The target is a bacterial nucleoside deaminase, with this sequence: MRDAPPPCASRAPRDPSDPRELRGLRELREPVTDTRPSDIDLALLREAIALSQDARGRGRHPFAALVADRDGRVVSRKGNNSMPPGGDPTQHAELAAAADSVAHLGPAELAGATLYTSAEPCAMCTGAIYWCGIGRIVYALSETRLLELTGDDPQNPTFALPCREVIAHGQRRIEVLGPLLEDEAAAAHVGFWTRRSDASPA

The binder is a nanobody, which starts as: QVQLVESGGGLVQVGGSLRLSCVVSGSISRIVSMGWYRQAPGKRREMVADIYSTGLTLYAGSVKGRFTISRDNAKKTSYLQMNNVKPEDTGVYYCRLGSFDDYWGQGTQVTVSS

Backbone model:
């Protein structure tokens, strides 16, 4: 029997089990409900957005994430460090914040924690959030809208695989809220990314 | 360099009031959050209050209703108004500035006497 985080409007369950055992679907992923962000969610998401602007000011990709416990106390803040100097390609903001939070929170606390991120996490970062045991994701700028801003920039070769779909194939529930505050989040990306046509005159 | 300078600490009687200030100086491009932490003798440093760039605040349960945090973004200053203080509020109070790194002040002593 599976659990699945549904897409926003639907789900695509697979079930090899006996049909009669599915009448009350054990631990069924519910259809997306209208869950409104709390004041704390919006404040912390704006903090992540502000950090993404700071990352750009330091010459890094304009991404940032933070992890807060169930009471809203922030235990980790990280930016993107995927490029030289001092970085490696896996050091995305969400991965770094999730990994760091494990040093500060035990498993029960992580299950109640929320990761706030300036942009929708990619498949790698979603996997990191999953393995760290974090129970909730709140993201600002959608991957779709980010792609419109980055175009074909070789420094951002996205998977085009939504975090909700990654989670749907997992064995535990992760709540996802977003996109939110997209115009605010997009501001850090305006004029940052370079198209290949702009970079290769010839 | 970023420096945080706390002021306003000292001796206060039980039930009294005290106002702490923290001024940020030096080159920092963005202040996203400010907070106050405290450390009593023999205890770990604990969060007292945080204030986000939107003005939203969080408080430790032990101080909610008695303490108020505020910030003046133009002056790069945070304030902690401590009312109805208790002996348990005694400790060193540290200002914190939240960016990708945490920046801490040197601390200011608050002593609550009966």
């Amino acid at each position: 029997m599976r659990d699945a985080p549904p897409p926003c409007a639907s789900r695509a369950p697979r079930d090899p089990s006996d049909p009669r055992e599915l009448r009350g679907l054990r631990e069924l992923r519910e259809p997306v409900t209208d869950t409104r962000p709390s004041d704390i969610d919006l404040a912390l998401l704006r903090e992540a957005i502000a950090l993404s602007q700071d990352a750009r000011g330091r010459g890094r990709h304009p991404f940032a994430a933070l992890v807060a416990d169930r009471d809203g106390r922030v235990v980790s803040r990280k930016g993107n460090n995927s490029m030289p100097p001092g970085g490696d390609p896996t050091q995305h903001a969400e991965l770094a914040a999730a990994a760091d939070s494990v040093a500060h929170l035990g498993p029960a606390e992580l299950a109640g924690a929320t990761l706030y991120t300036s942009a929708e996490p990619c498949a790698m970062c979603t996997g990191a959030i999953y393995w760290c045991g974090i129970g909730r994701i709140v993201y600002a700028l959608s991957e779709t809208r980010l792609l419109e801003l980055t175009g074909d920039d070789p420094q951002n070769p996205t998977f085009a695989l939504p975090c909700r779909e990654v989670i749907a194939h997992g064995q535990r529930r992760i709540e996802v809220l977003g996109p939110l505050l997209e115009d605010e989040a997009a501001a850090a990306h305006v004029g940052f990314w370079t198209r290949r046509s702009d970079a290769s005159p010839a | 360099q970023v420096q945080l300078v706390e002021s306003g600490g000292g001796l206060v009687q039980v039930g009294g009031s005290l106002r702490l200030s923290c001024v940020v100086s030096g080159s920092i491009s963005r202040i996203v959050s400010m907070g106050w932490y405290r450390q009593a003798p023999g205890k770990r440093r604990e969060m007292v209050a945080d204030i986000y760039s939107t003005g939203l605040t969080l408080y430790a349960g032990s101080v909610k209703g008695r303490f108020t945090i505020s910030r003046d973004n133009a002056k790069k200053t945070s304030y902690l108004q401590m009312n109805n203080v208790k002996p348990e509020d005694t400790g060193v109070y540290y200002c914190r500035l939240g960016s990708f790194d945490d920046y801490w002040g040197q601390g200011t002593q608050v002593t609550v006497s009966s």

The site combines a helical face of the target, from D39 to R58, with a loop and strand running from D71 to G79 and the strand residue A64. Both chains are numbered sequentially, without an antibody scheme. Every structure and binding outcome here comes from computation rather than experiment. Each variant is built on the baseline, the best design so far, and mutated residues always belong to the binder.

Problem: L56 in CDR2 rests on target D39 and A43, and D102 in CDR3 forms a salt bridge with target R77. Is L56->R + D102->E an improvement or a regression?

Solution: A large predicted regression, with no reliable binding pose. Arginine may suit the surface at target A43 poorly, or the longer glutamate may misplace the salt bridge.

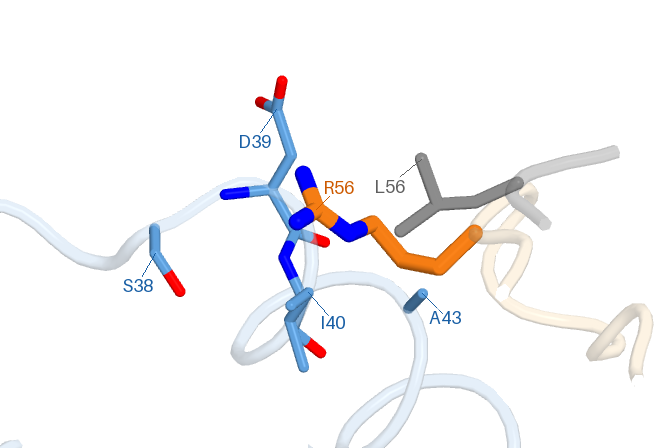
L56->R overlaid on the baseline pose near target D39, I40 and A43, with the old side chain gray, the new one orange and target residues blue. Only one of the repeated predictions is pictured each time, with dashes for its possible hydrogen bonds; only those that persist from model to model count as bonds in the text.

Problem: R30 in CDR1 lies against target A50, Q53 and D54, and L56 against target D39 and A43. Does R30->S + L56->F weaken binding?

Solution: Yes, it is predicted to. The binder cannot be placed confidently, so contacts do not reveal which mutation is responsible.

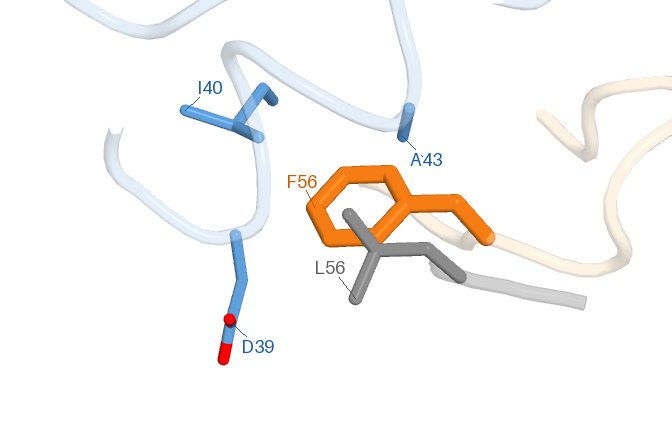
L56->F beside target D39, I40 and A43.

Problem: V32 in CDR1 touches target E47, A50 and L51. How would binding shift with V32->F + L56->F?

Solution: It would likely weaken sharply, and no dependable pose emerges. A ring at position 32 may crowd the helix, though that mutation is not tested alone.

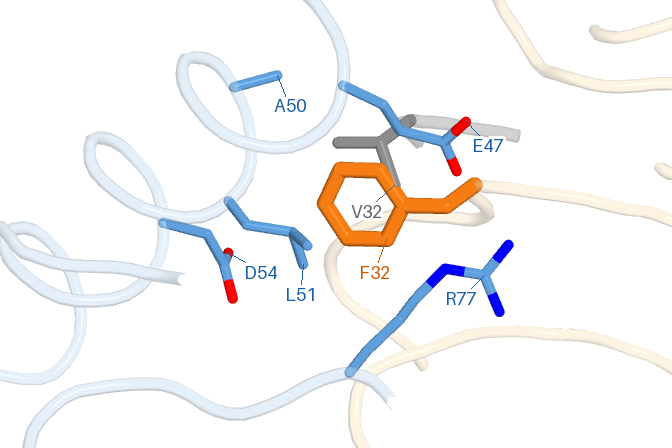
V32->F near target E47, A50 and L51.

Problem: T54 in CDR2 leans on target R46. What's the verdict on T54->I?

Solution: Unfavourable, with far weaker predicted binding and no settled pose. Isoleucine removes a hydroxyl and adds bulk, which probably suits this charged stretch of helix poorly.

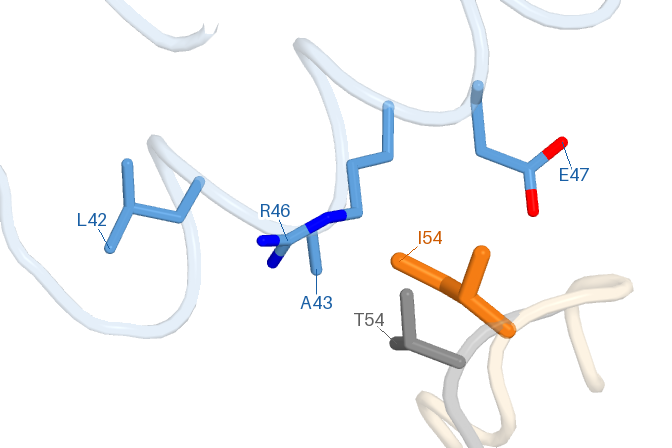
T54->I near target A43, R46 and E47.

Problem: Y52 in CDR2 covers target A43, L44 and E47 and hydrogen-bonds to the target's G72 backbone. T54 meets target R46. Is Y52->W + T54->P an improvement or a regression?

Solution: A severe predicted regression, without a convincing pose. Tryptophan may be too large, or proline may distort the loop.

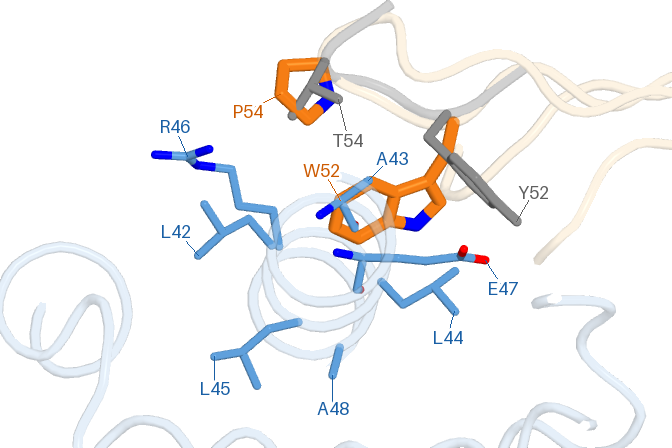
Y52->W + T54->P overlaid on the baseline pose along target L42 to A48.

Problem: R30 contacts target A50, Q53 and D54, while G98 in CDR3 only grazes target R77. Does R30->I + G98->W weaken binding?

Solution: No, predicted binding strengthens, and this becomes the baseline. I30 makes no lasting contact, but W98 lies on target V74 and R77. Binder Y52 also reaches V74, and binder S53 gains hydrogen bonds to target E47. The added ring plausibly helps, though neither mutation is isolated.

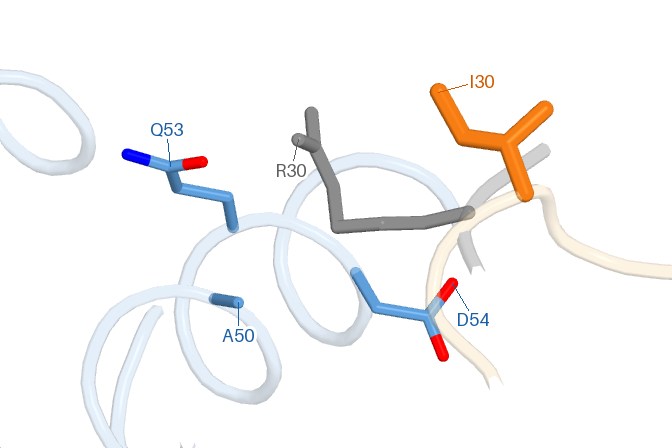
R30->I near target A50, Q53 and D54.

Problem: Y52 now touches target L44 and V74, hydrogen-bonding to the latter's backbone, and T54 touches target R46 and E47. How would binding shift with Y52->L + T54->I?

Solution: It would probably weaken greatly, with no trustworthy pose. T54->I, already harmful alone, is the likelier cause.

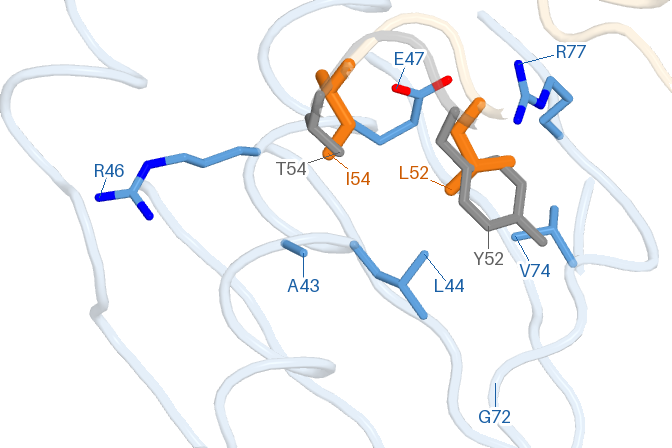
Y52->L + T54->I near target L44, R46, E47 and V74.

Problem: I31 in CDR1 sits on target A50 and D54, L56 on target A43 and L44, and W98 on target V74 and R77. What's the verdict on I31->A + L56->F + W98->Q?

Solution: Favourable: predicted binding improves, and all three carry forward. A31 fits against target A50 and L51, and F56 against target I40 and A43. Q98 retains only target R77, and binder S33 and S99 each lose a hydrogen bond. Better nonpolar fit along the helix may outweigh these losses.

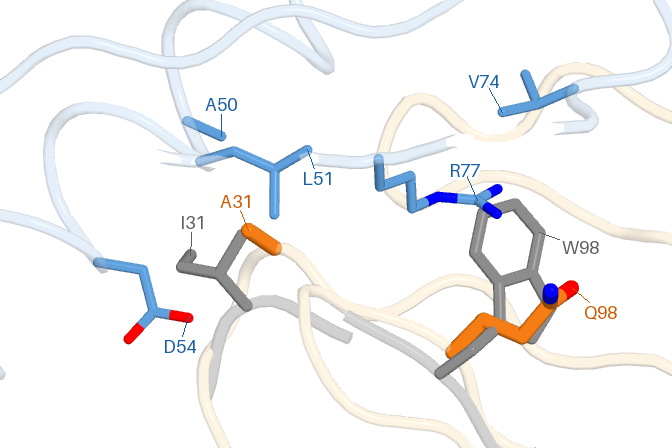
I31->A + W98->Q near target A50, L51, V74 and R77.

Problem: In CDR3, S99 skims target L51, D54, R58 and R77, while F100 nestles among target L51, D54, A55, R58, A64, K78 and G79. Is S99->Y + F100->I an improvement or a regression?

Solution: A large predicted regression, leaving the pose uncertain. Isoleucine probably cannot fill the space between helix and strand as the flat ring does, though tyrosine may contribute to the loss.

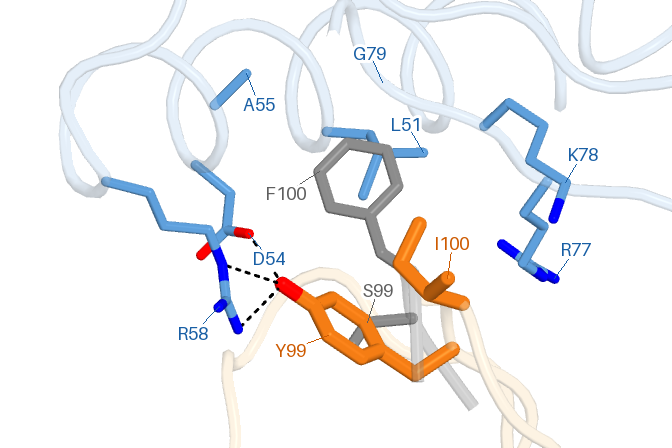
S99->Y + F100->I near target L51, D54, A55 and R58.

Problem: Y52 contacts target L44 and V74 and hydrogen-bonds to the target backbone at G72 and V74. Does Y52->L weaken binding?

Solution: No, it strengthens computed binding and joins the baseline. L52 settles on target A43, L44 and E47, while binder T54 and L58 shed some contacts. A compact hydrophobic fit on the helix seems worth more than tyrosine's hydrogen bonds. This further implicates T54->I in the earlier pairing.

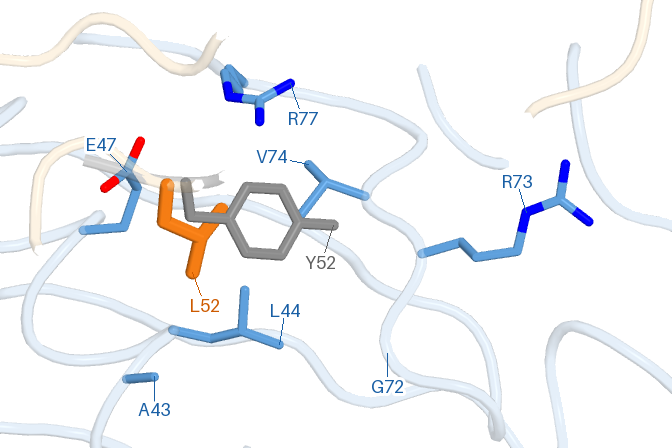
Y52->L among target A43, L44, E47, G72 and V74.

Problem: I30 brushes target Q53, and Q98 rests on target R77. How would binding shift with I30->S + Q98->W?

Solution: It would probably strengthen, and both are kept. S30 has no stable partner, whereas W98 spans target V74, V75, S76 and R77. Broad coverage of the strand by the ring is the likely gain.

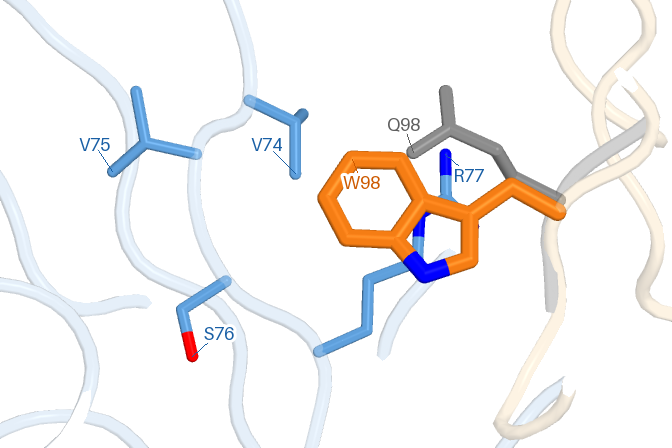
Q98->W along target V74 to R77.

Problem: L52 lies on target A43, L44 and E47, and S99 lightly touches target L51, D54, R58 and R77. What's the verdict on L52->G + S99->R?

Solution: Unfavourable, with much weaker predicted binding. G52 hardly reaches target E47, and binder S53 loses a hydrogen bond to it. R99 forms a salt bridge with target D54 but approaches the positive target R58. Lost packing and repulsion probably outweigh the bridge.

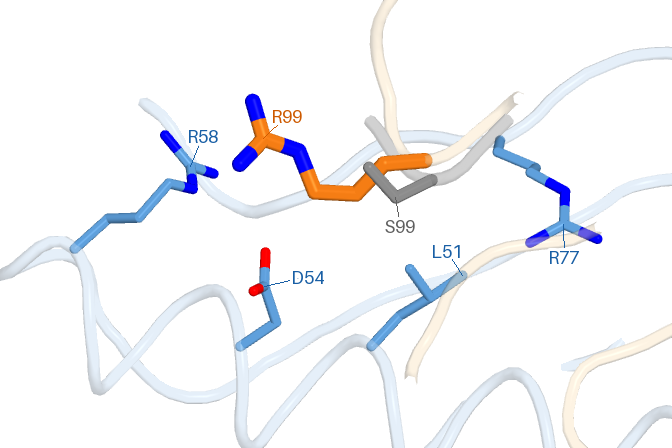
S99->R near target D54 and R58.

Problem: V32 now only grazes target E47, and L58 in CDR2 just reaches target G72. Is V32->S + L58->I an improvement or a regression?

Solution: A predicted improvement, and the new baseline. S32 remains marginal, while I58 rests more fully on target G72. Isoleucine's branching may fit this loop better, although serine could share the credit.

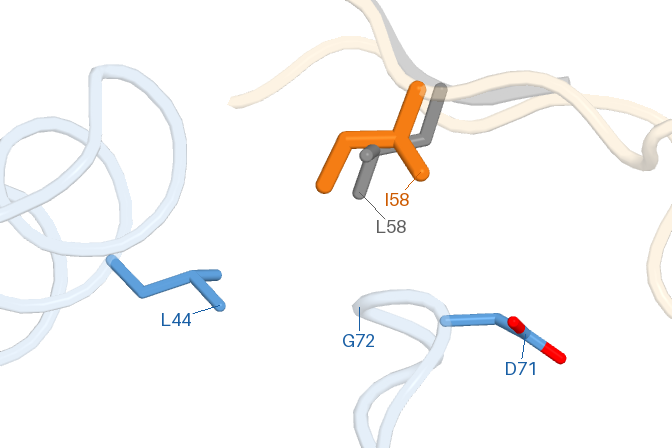
L58->I near target L44, D71 and G72.

Problem: D50 in CDR2 brushes target R77, F56 covers target D39, I40 and A43, and D101 in CDR3 forms a salt bridge with target R58. Does D50->E + F56->W + D101->F weaken binding?

Solution: Yes, greatly, in the prediction. E50 scarcely meets target V74, and W56 gains no partners. F101 touches target R58 without pairing its charge, and binder F100 loses contact with that arginine. The missing salt bridge is a plausible cause.

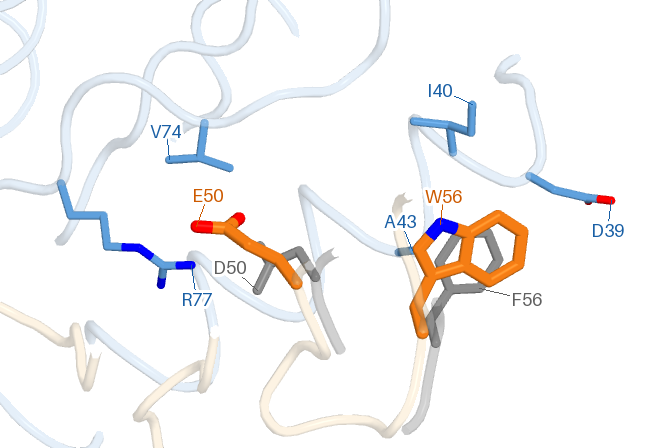
D50->E + F56->W near target D39, I40, A43, V74 and R77.

Problem: S33 in CDR1 hydrogen-bonds to target R77, and W98 covers target V74 to R77. How would binding shift with S33->Q + W98->A?

Solution: It would likely weaken. Q33 keeps the hydrogen bond, but A98 touches only target R77, which now lies near the like charge of binder R96. Uncovering the strand probably accounts for much of the loss.

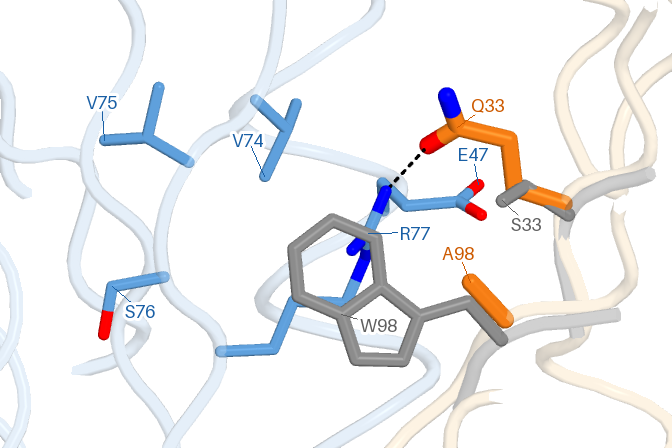
S33->Q + W98->A near target E47 and V74 to R77.

Problem: W98 lies along that same target stretch, and S99 skims target L51, D54, R58 and R77. What's the verdict on W98->E + S99->Y?

Solution: Unfavourable, with weaker modelled binding. E98 forms a salt bridge with target R77, and Y99 hydrogen-bonds to target D54 and R58. These additions apparently cannot repay the lost strand coverage, binder S33's broken bond to R77 and binder F100's reduced packing.

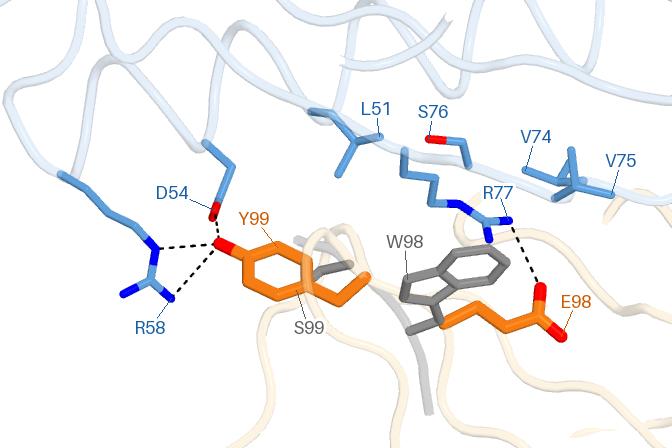
W98->E + S99->Y near target D54, R58 and V74 to R77.

Problem: S33 bonds to target R77, W98 covers the strand, and F100 sits among target L51, A55, A64 and their neighbours. Is S33->R + W98->E + F100->Y an improvement or a regression?

Solution: A steep predicted regression, with no credible pose. R33 may repel target R77, E98 gives up the ring, and tyrosine's hydroxyl may not fit at position 100. Their effects cannot be separated.

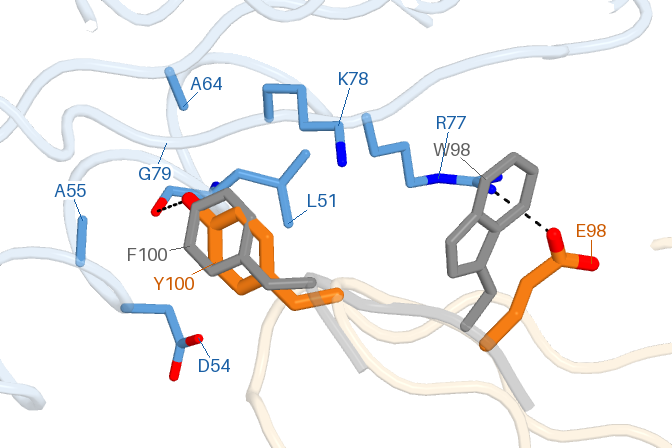
W98->E + F100->Y near target L51, A55, A64 and R77.

The best design is the baseline reached with V32->S + L58->I. It has a confidently modelled interface and is predicted to bind far better than the start, from which it differs by R30->S + I31->A + V32->S + Y52->L + L56->F + L58->I + G98->W.

Its sequence is: QVQLVESGGGLVQVGGSLRLSCVVSGSISSASSMGWYRQAPGKRREMVADILSTGFTIYAGSVKGRFTISRDNAKKTSYLQMNNVKPEDTGVYYCRLWSFDDYWGQGTQVTVSS

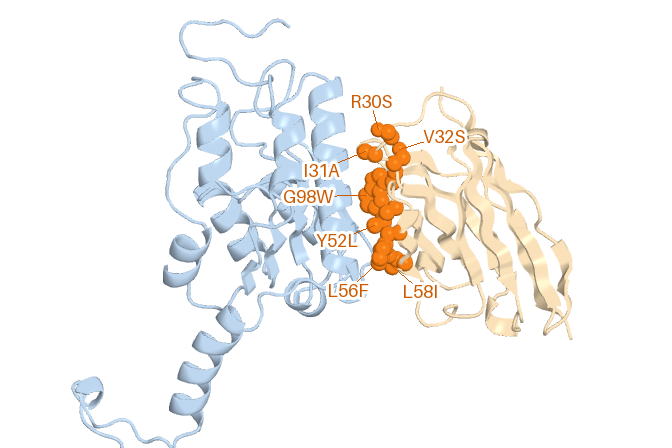
The final complex, with the target pale blue, the binder pale orange and mutated side chains as orange spheres.

The predictions favour two aromatic anchors in the binder's CDR3: F100 between helix and strand, and W98 across target V74 to R77. They also favour fitted nonpolar side chains, with A31 on target A50 and L51, L52 on target A43 and L44, F56 on target I40 and A43, and I58 on target G72. Serine suffices at binder positions 30 and 32.

The polar links retained join binder S29, S33, S53 and D101 to target D54, R77, E47 and R58, respectively. The clearest mutation to avoid is T54->I. Combined mutations also argue against bulk at binder position 32, glycine at 52, replacing F100 or D101, and trading broad packing for a new salt bridge.